Interviewer: The target is a helix-turn-helix transcriptional regulator from Anaerococcus: MKEGRFKGVVVIEKVNKRLGNKLRRLRENNGKTQKSLSELFGISVSAISMYETGYRVPSDDIKKKYAAYFNVPVGDIFFAD

The starting antibody Fv, numbered sequentially along each chain, is: VH: EVQLVESGGGLVQPGGSLRLSCAASGFTFSSHDMHWVRQAPGKGLEWVAVIIPRGDITAYADSVKGRFTISADTSKNTAYLQMNSLRAEDTAVYYCARDYSYDDPYIAYWGQGTLVTVSS VL: DIQMTQSPSSLSASVGDRVTITCRASQDIIDVLAWYQQKPGKAPKLLIYSADKLQSGVPSRFSGSGSGTDFTLTISSLQPEDFATYYCQQHYNYPWTFGQGTKVEIK

Predicted complex (target, then binder):
């Protein structure tokens, strides 16, 4: 355990590809490009790309935007398998 | 004022190890990605690594994977680059760099660099 | 990995000239490209982000354009302080990559 976090949460190289793929499919299934989604959320395309490749988890404000724009509860997107 | 100060550079033999430090100030350290970018003498810029402290996620250039480890100590506002199994081609000035913001992660701030020389 | 190719590798120009530098990505990066200026012995400085957005404090003679795979940095009227090396960089996917650089020399 590295720093009091747990249990492999700080696993080096652990990219959250499951969430990333879920976010990409959510966007694609609703006909949005990364550019158009970036404009809707007021963030960079780079940030969207990082979410969808699993290198970054959206902030709480951006999680709310995903839930609102796609009409899916935050928990179903970010906290469910 | 954002400030990034690298240290720990020096002369090291091939196969050796060295740890670089980047002392940060003027911003909330835990809210930003920290990067290392290097520049061999007379050559261009090469991105090396990132640590995303809010998820403790890292990524590396292919040329350094398995040999270099980026880490951070938020209590000291310091990022590190542990460099193992050093090779002559790792000779470079190493810059510490910070993103603009969480939602706009392009590199916006740079330190002044620290020189690493890998030579017999 | 996404490779970034800059052209030309160097150029010489006079004060007042319009200077154009190009950068090509090996795959579509949409608009996720930054331009950096580096003077000898100094750290790089951000000029342009998101392909065409000017960083705060950068003179308006600098502009960026392009999307997809082809990008351009333009200096509309070259000044003596613009003597430097310029790099493009994609930050669309890790690993992030820079172009090889373009050295701009004042005649």
């Amino acid at each position: 355990m590295k720093e009091g976090r747990f249990k492999g949460v700080v696993v080096i190289e652990k990219v959250n590809k499951r969430l990333g793929n879920k976010l990409r499919r959510l966007r694609e299934n609703n006909g949005k490009t990364q550019k158009s989604l970036s404009e809707l959320f007021g963030i960079s395309v780079s940030a969207i790309s990082m979410y969808e490749t699993g290198y970054r988890v959206p902030s709480d404000d951006i999680k709310k935007k995903y839930a609102a724009y796609f009409n899916v509860p935050v928990g179903d997107i970010f906290f469910a398998d | 004022e954002v400030q990034l100060v690298e240290s720990g550079g020096g002369l090291v033999q091939p196969g050796g190890s060295l740890r670089l430090s980047c002392a940060a100030s003027g911003f909330t350290f835990s809210s930003h990605d920290m990067h290392w970018v290097r520049q061999a003498p007379g050559k261009g810029l090469e991105w090396v690594a990132v640590i995303i402290p809010r998820g403790d996620i890292t990524a590396y250039a292919d040329s350094v994977k398995g040999r270099f480890t980026i880490s951070a100590d938020t209590s000291k506002n310091t990022a590190y680059l542990q460099m193992n199994s050093l090779r002559a081609e790792d000779t470079a000035v190493y810059y510490c760099a910070r993103d603009y913001s969480y939602d706009d992660p392009y590199i916006a701030y740079w330190g002044q660099g620290t020189l690493v020389t890998v030579s017999s | 990995d996404i490779q970034m190719t800059q052209s030309p590798s160097s150029l010489s120009a006079s004060v007042g000239d319009r200077v154009t530098i190009t950068c090509r990505a090996s795959q579509d990066i949409i608009d996720v490209l930054a331009w950096y200026q580096q003077k000898p012995g100094k750290a790089p400085k951000l000029l342009i982000y998101s392909a065409d957005k000017l960083q705060s404090g950068v003179p308006s003679r600098f502009s960026g354009s392009g999307s997809g795979t082809d990008f351009t940095l333009t200096i509309s009227s070259l000044q003596p302080e613009d003597f430097a090396t310029y790099y493009c960089q994609q930050h669309y996917n890790y690993p992030w990559t820079f172009g090889q650089g373009t050295k701009v020399e004042i005649k």

Designer: All structures and outcomes here are model predictions, and experiments might show something different.

Interviewer: What does VL Trp96Tyr do in CDR-L3?

Designer: It makes a better predicted binder and becomes the baseline. Tryptophan only grazes target Met50, whereas tyrosine packs against it, suggesting that the smaller ring fits better. The pose also shifts, rearranging other contacts, so that packing may not be the whole explanation.

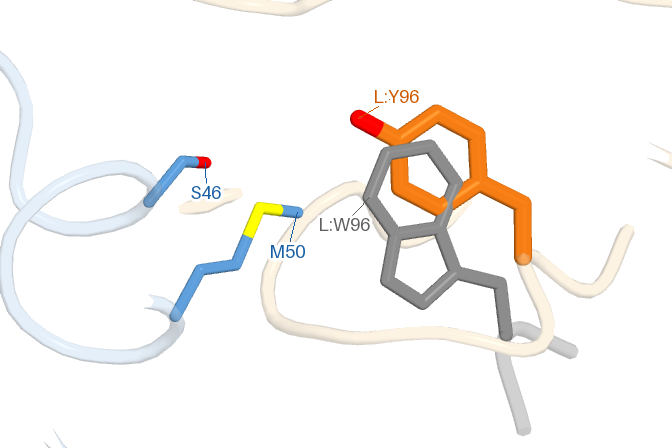
VL Trp96Tyr beside target Ser46 and Met50, with the old side chain gray, the new one orange and target residues blue. Only one of the repeated predictions is pictured each time, with dashes for its possible hydrogen bonds; some don't hold up in repeat predictions, and the text doesn't count them.

Interviewer: What about VH Tyr102Phe, in CDR-H3?

Designer: Predicted binding is greatly reduced. Tyrosine rests against target Arg56 and Val57 and hydrogen-bonds to the Val57 backbone. Phenylalanine keeps a backbone hydrogen bond to Arg56 but, lacking the hydroxyl, loses the bond to Val57 and packs against Arg56 and Pro58. VL Asn93 also lets go of target Thr53, so the cost may be spread across the interface.

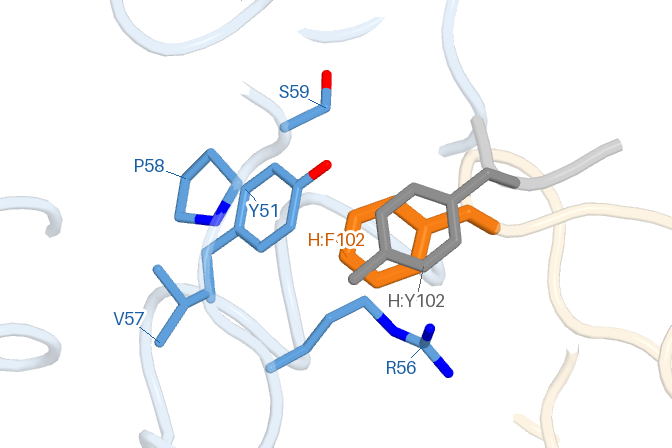
VH Tyr102Phe with target Arg56, Val57 and Pro58.

Interviewer: How does VH Asp33Val fare in CDR-H1?

Designer: This design is much less likely to bind, by the model. Aspartate forms a salt bridge with target Arg56, while uncharged valine can only lean against it. VH Asp99 takes up a bridge to Arg56, apparently without making up the loss, and VH Asp103 loses its backbone hydrogen bonds to target Ser44.

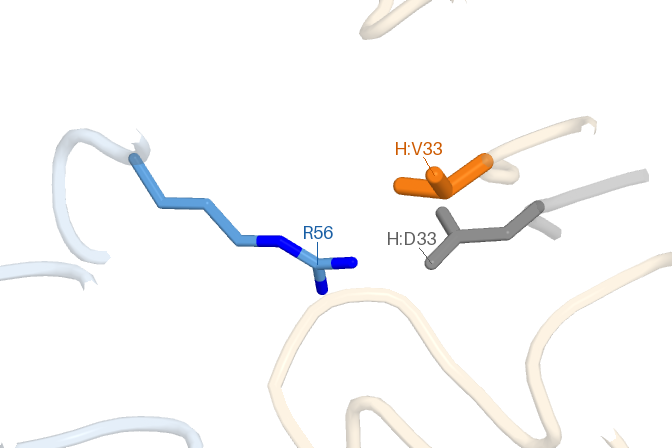
VH Asp33Val next to target Arg56.

Interviewer: And VL Asn93His, in CDR-L3?

Designer: It is expected to reduce affinity. In the baseline, asparagine both touches and hydrogen-bonds to target Thr53. Histidine bonds to Ser49 instead, the pose moves, and VL His91 and VL Tyr94 lose hydrogen bonds to target Ser46 and Arg56. The compact amide probably suits this polar patch better than a ring does.

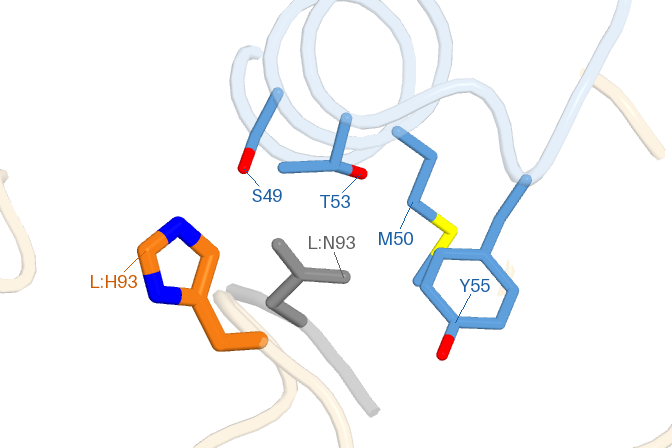
VL Asn93His among target Ser49, Met50, Thr53 and Tyr55.

Interviewer: What happens next door with VL Tyr94Val?

Designer: The result is a far poorer predicted binder. Tyrosine lies against target Met50 and Tyr55 and hydrogen-bonds to Arg56, while valine retains only the Tyr55 contact. The position seems to need the reach and polar tip of tyrosine to span these residues.

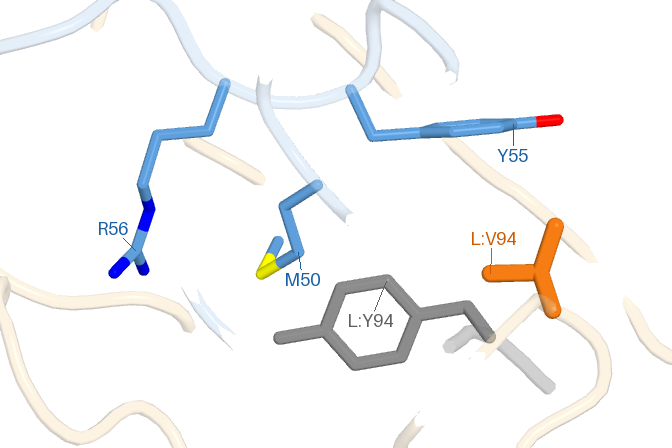
VL Tyr94Val with target Met50, Tyr55 and Arg56.

Interviewer: Back in CDR-H3, what does VH Tyr102Trp give?

Designer: It is expected to be a much weaker binder. The model cannot place this design confidently, so there are no new contacts to compare with those tyrosine makes to target Arg56 and Val57. The larger ring may be hard to accommodate, but that is a guess.

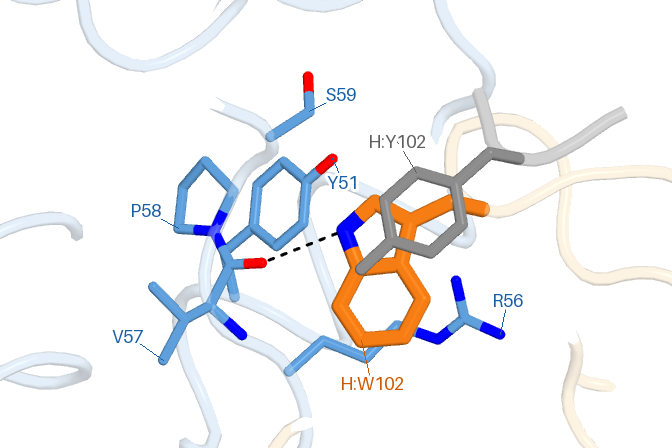
VH Tyr102Trp near target Arg56, Val57 and Pro58.

Interviewer: What about its neighbor, with VH Asp103Gln?

Designer: Predicted binding is sharply reduced, and the pose is again unreliable. Aspartate sits against target Ile43 while its backbone hydrogen-bonds to Ser44. Glutamine has the same backbone, so its extra length or missing charge may unsettle the loop, though no contacts are available to show how.

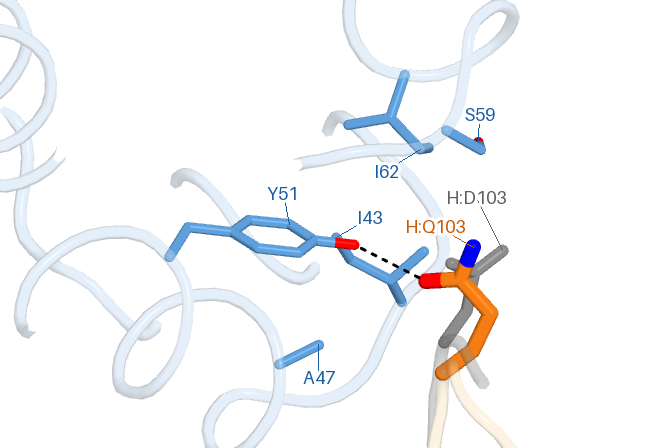
VH Asp103Gln with target Ile43, Ala47, Tyr51 and Ser59.

Interviewer: What comes of VL Tyr92Gly in CDR-L3?

Designer: Predicted binding is essentially unchanged, and the baseline keeps tyrosine. Glycine gives up the hydrogen bond to target Gln34 and the packing against Val45 and Ser49, but preserves the backbone bond to Ser49. That bond may matter more than the ring, or new hydrogen bonds from VH Asp103 and VH Asp104 to the target may compensate.

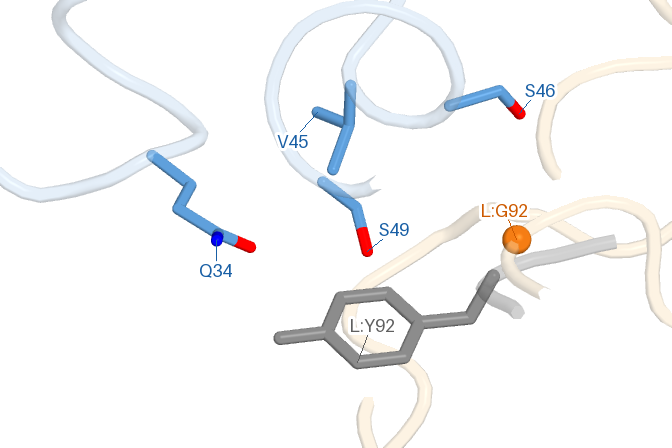
VL Tyr92Gly alongside target Gln34, Val45, Ser46 and Ser49.

Interviewer: And VL His91Tyr, in the same loop?

Designer: This is a far better predicted binder, and it becomes the baseline, carrying VL Tyr96 with it. Histidine hydrogen-bonds to target Ser46 through both backbone and side chain. Tyrosine keeps the backbone bond and trades the other for packing against Ser46. A larger ring may fit this helix more snugly, although the pose shifts too, and the local change alone hardly explains so large a gain.

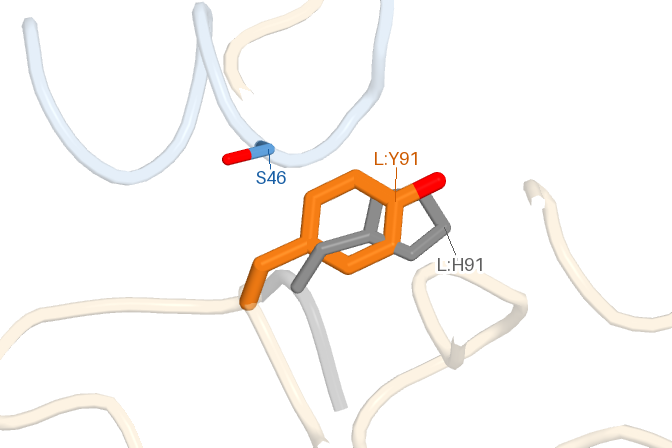
VL His91Tyr beside target Ser46.

Interviewer: How does VL Tyr96Asp compare with that baseline?

Designer: By the model, it is far less likely to bind. Tyrosine packs against target Met50, whereas aspartate makes no lasting contact with the target. VL Asn93 also loses target Thr53, and VL Tyr94 its hydrogen bond to Arg56. A short, charged side chain is presumably a poor partner for a nonpolar methionine.

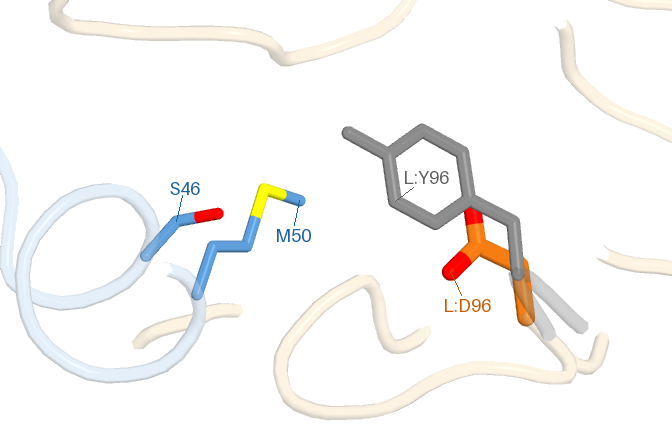
VL Tyr96Asp near target Ser46 and Met50.

Interviewer: What does VL Val32Ser do in CDR-L1?

Designer: It is expected to enhance affinity, so it joins VL Tyr91 and VL Tyr96 in the baseline. Valine presses against target Val45 and Ser46, which serine only brushes. Meanwhile VL Asn93 gains a hydrogen bond to the backbone of target Ser49 and packing against Met50. The smaller side chain may give CDR-L3 room to settle.

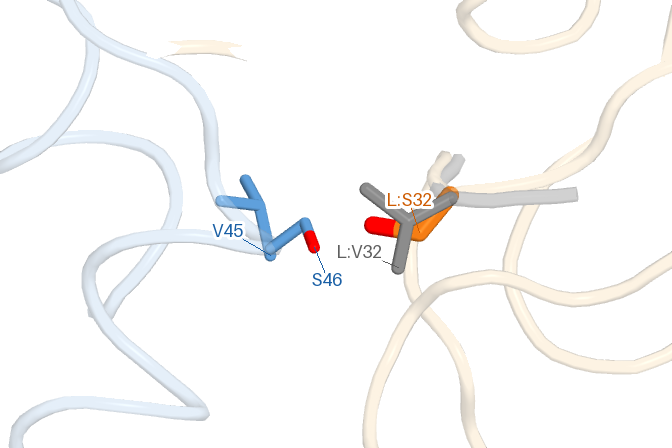
VL Val32Ser with target Val45 and Ser46.

Interviewer: What about VH Asp33Glu?

Designer: That design is a poorer predicted binder. The salt bridge to target Arg56 survives, but the pose shifts, VH Pro105 comes off target Met50, and VL Asn93 loses its hydrogen bonds to Ser49. Taken with the valine result, this suggests that both charge and length matter here.

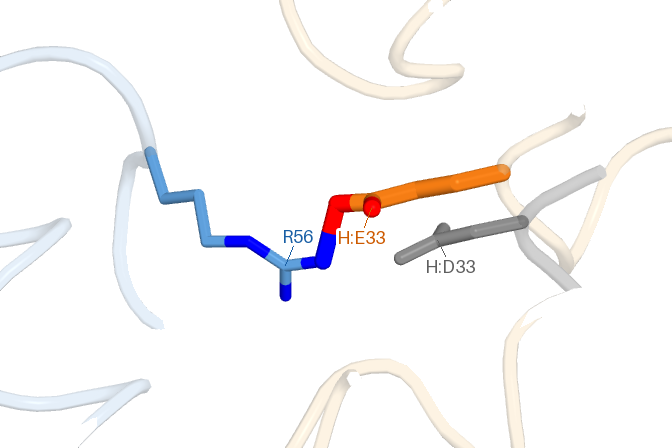
VH Asp33Glu facing target Arg56.

Interviewer: Moving to CDR-H2, how does VH Pro53Lys fare?

Designer: Predicted binding stays about level, and the baseline keeps proline. Neither residue touches the target consistently, which probably explains why such a different side chain is tolerated. VL Asn93 loses its packing against target Met50 at little apparent cost.

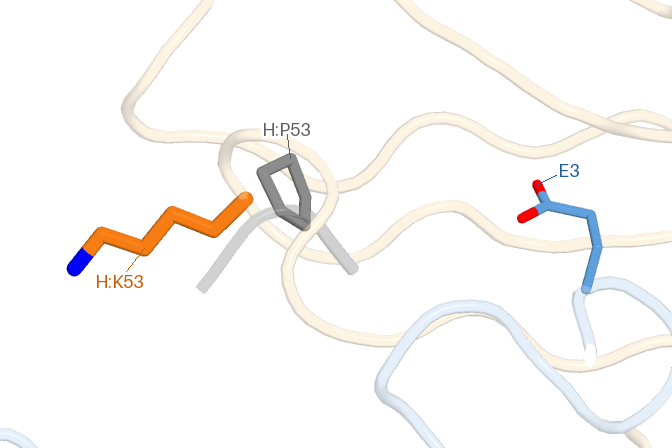
VH Pro53Lys shown with target Glu3.

Interviewer: And VH Asp56Glu, in that same loop?

Designer: The design is about as likely to bind, by the model, so the baseline stands. Aspartate and glutamate both just skim target Val9. At this edge of the interface, extra length seems to find nothing useful.

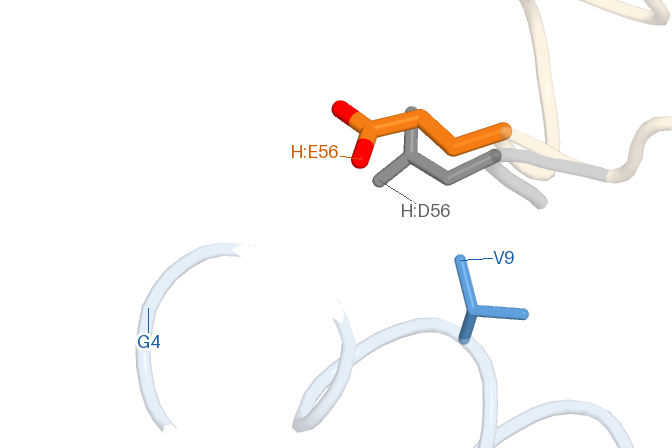
VH Asp56Glu near target Gly4 and Val9.

Interviewer: What does VH Tyr102Met do?

Designer: It leaves predicted binding roughly unchanged and is not carried forward. Methionine gives up tyrosine's packing and hydrogen bonds with target Arg56 and Val57, making only glancing contact with Ala47 and Arg56 in a shifted pose. The contacts do not explain why this is tolerated. Tyrosine's hydroxyl evidently is not essential, and perhaps a flexible chain can adapt where the rigid rings of phenylalanine and tryptophan cannot.

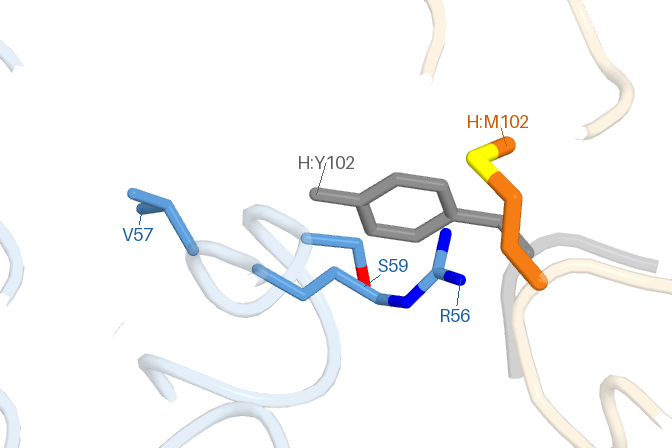
VH Tyr102Met with target Arg56, Val57 and Ser59.

Interviewer: Which design is best overall?

Designer: The one combining VL Val32Ser, VL His91Tyr and VL Trp96Tyr, with VH unaltered. It is expected to be a much stronger binder than the start, and its interface is confidently modelled.

Its sequence is: VH: EVQLVESGGGLVQPGGSLRLSCAASGFTFSSHDMHWVRQAPGKGLEWVAVIIPRGDITAYADSVKGRFTISADTSKNTAYLQMNSLRAEDTAVYYCARDYSYDDPYIAYWGQGTLVTVSS VL: DIQMTQSPSSLSASVGDRVTITCRASQDIIDSLAWYQQKPGKAPKLLIYSADKLQSGVPSRFSGSGSGTDFTLTISSLQPEDFATYYCQQYYNYPYTFGQGTKVEIK

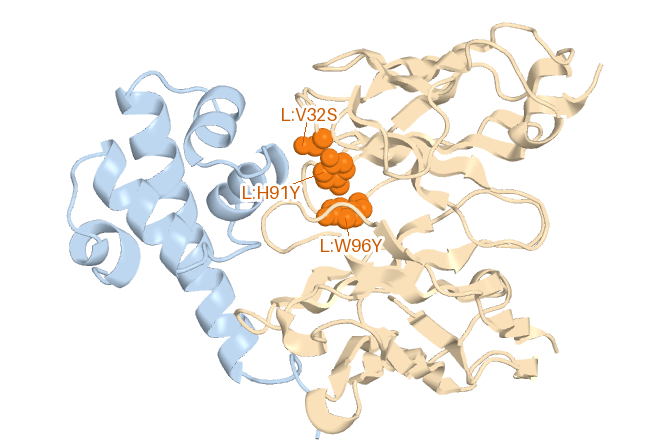
The final complex, with the target pale blue, the binder pale orange and side chains that differ from the start as orange spheres.

Interviewer: So what does this target want from a binder?

Designer: Along the target helix bearing Ser46, Ser49 and Met50, the predictions favor tyrosines at VL 91, 94 and 96, with VL Tyr94 also reaching the target loop at Tyr55 and Arg56. They prefer a compact amide, VL Asn93, at target Ser49 and Thr53, and a small serine at VL 32 beside target Val45.

Target Arg56 is best met by the short acid VH Asp33, and VH Asp103 is worth keeping where the backbone pairs with target Ser44. VH 102 accepts tyrosine or methionine. The salt bridge from VL Asp31 to target Lys35 persists in the final model, but its importance is untested.

The predictions disfavor valine or glutamate at VH 33, phenylalanine or tryptophan at VH 102, glutamine at VH 103, histidine at VL 93, valine at VL 94 and aspartate at VL 96. VL 92, VH 53 and VH 56 appear more forgiving, on the evidence of a single mutation each.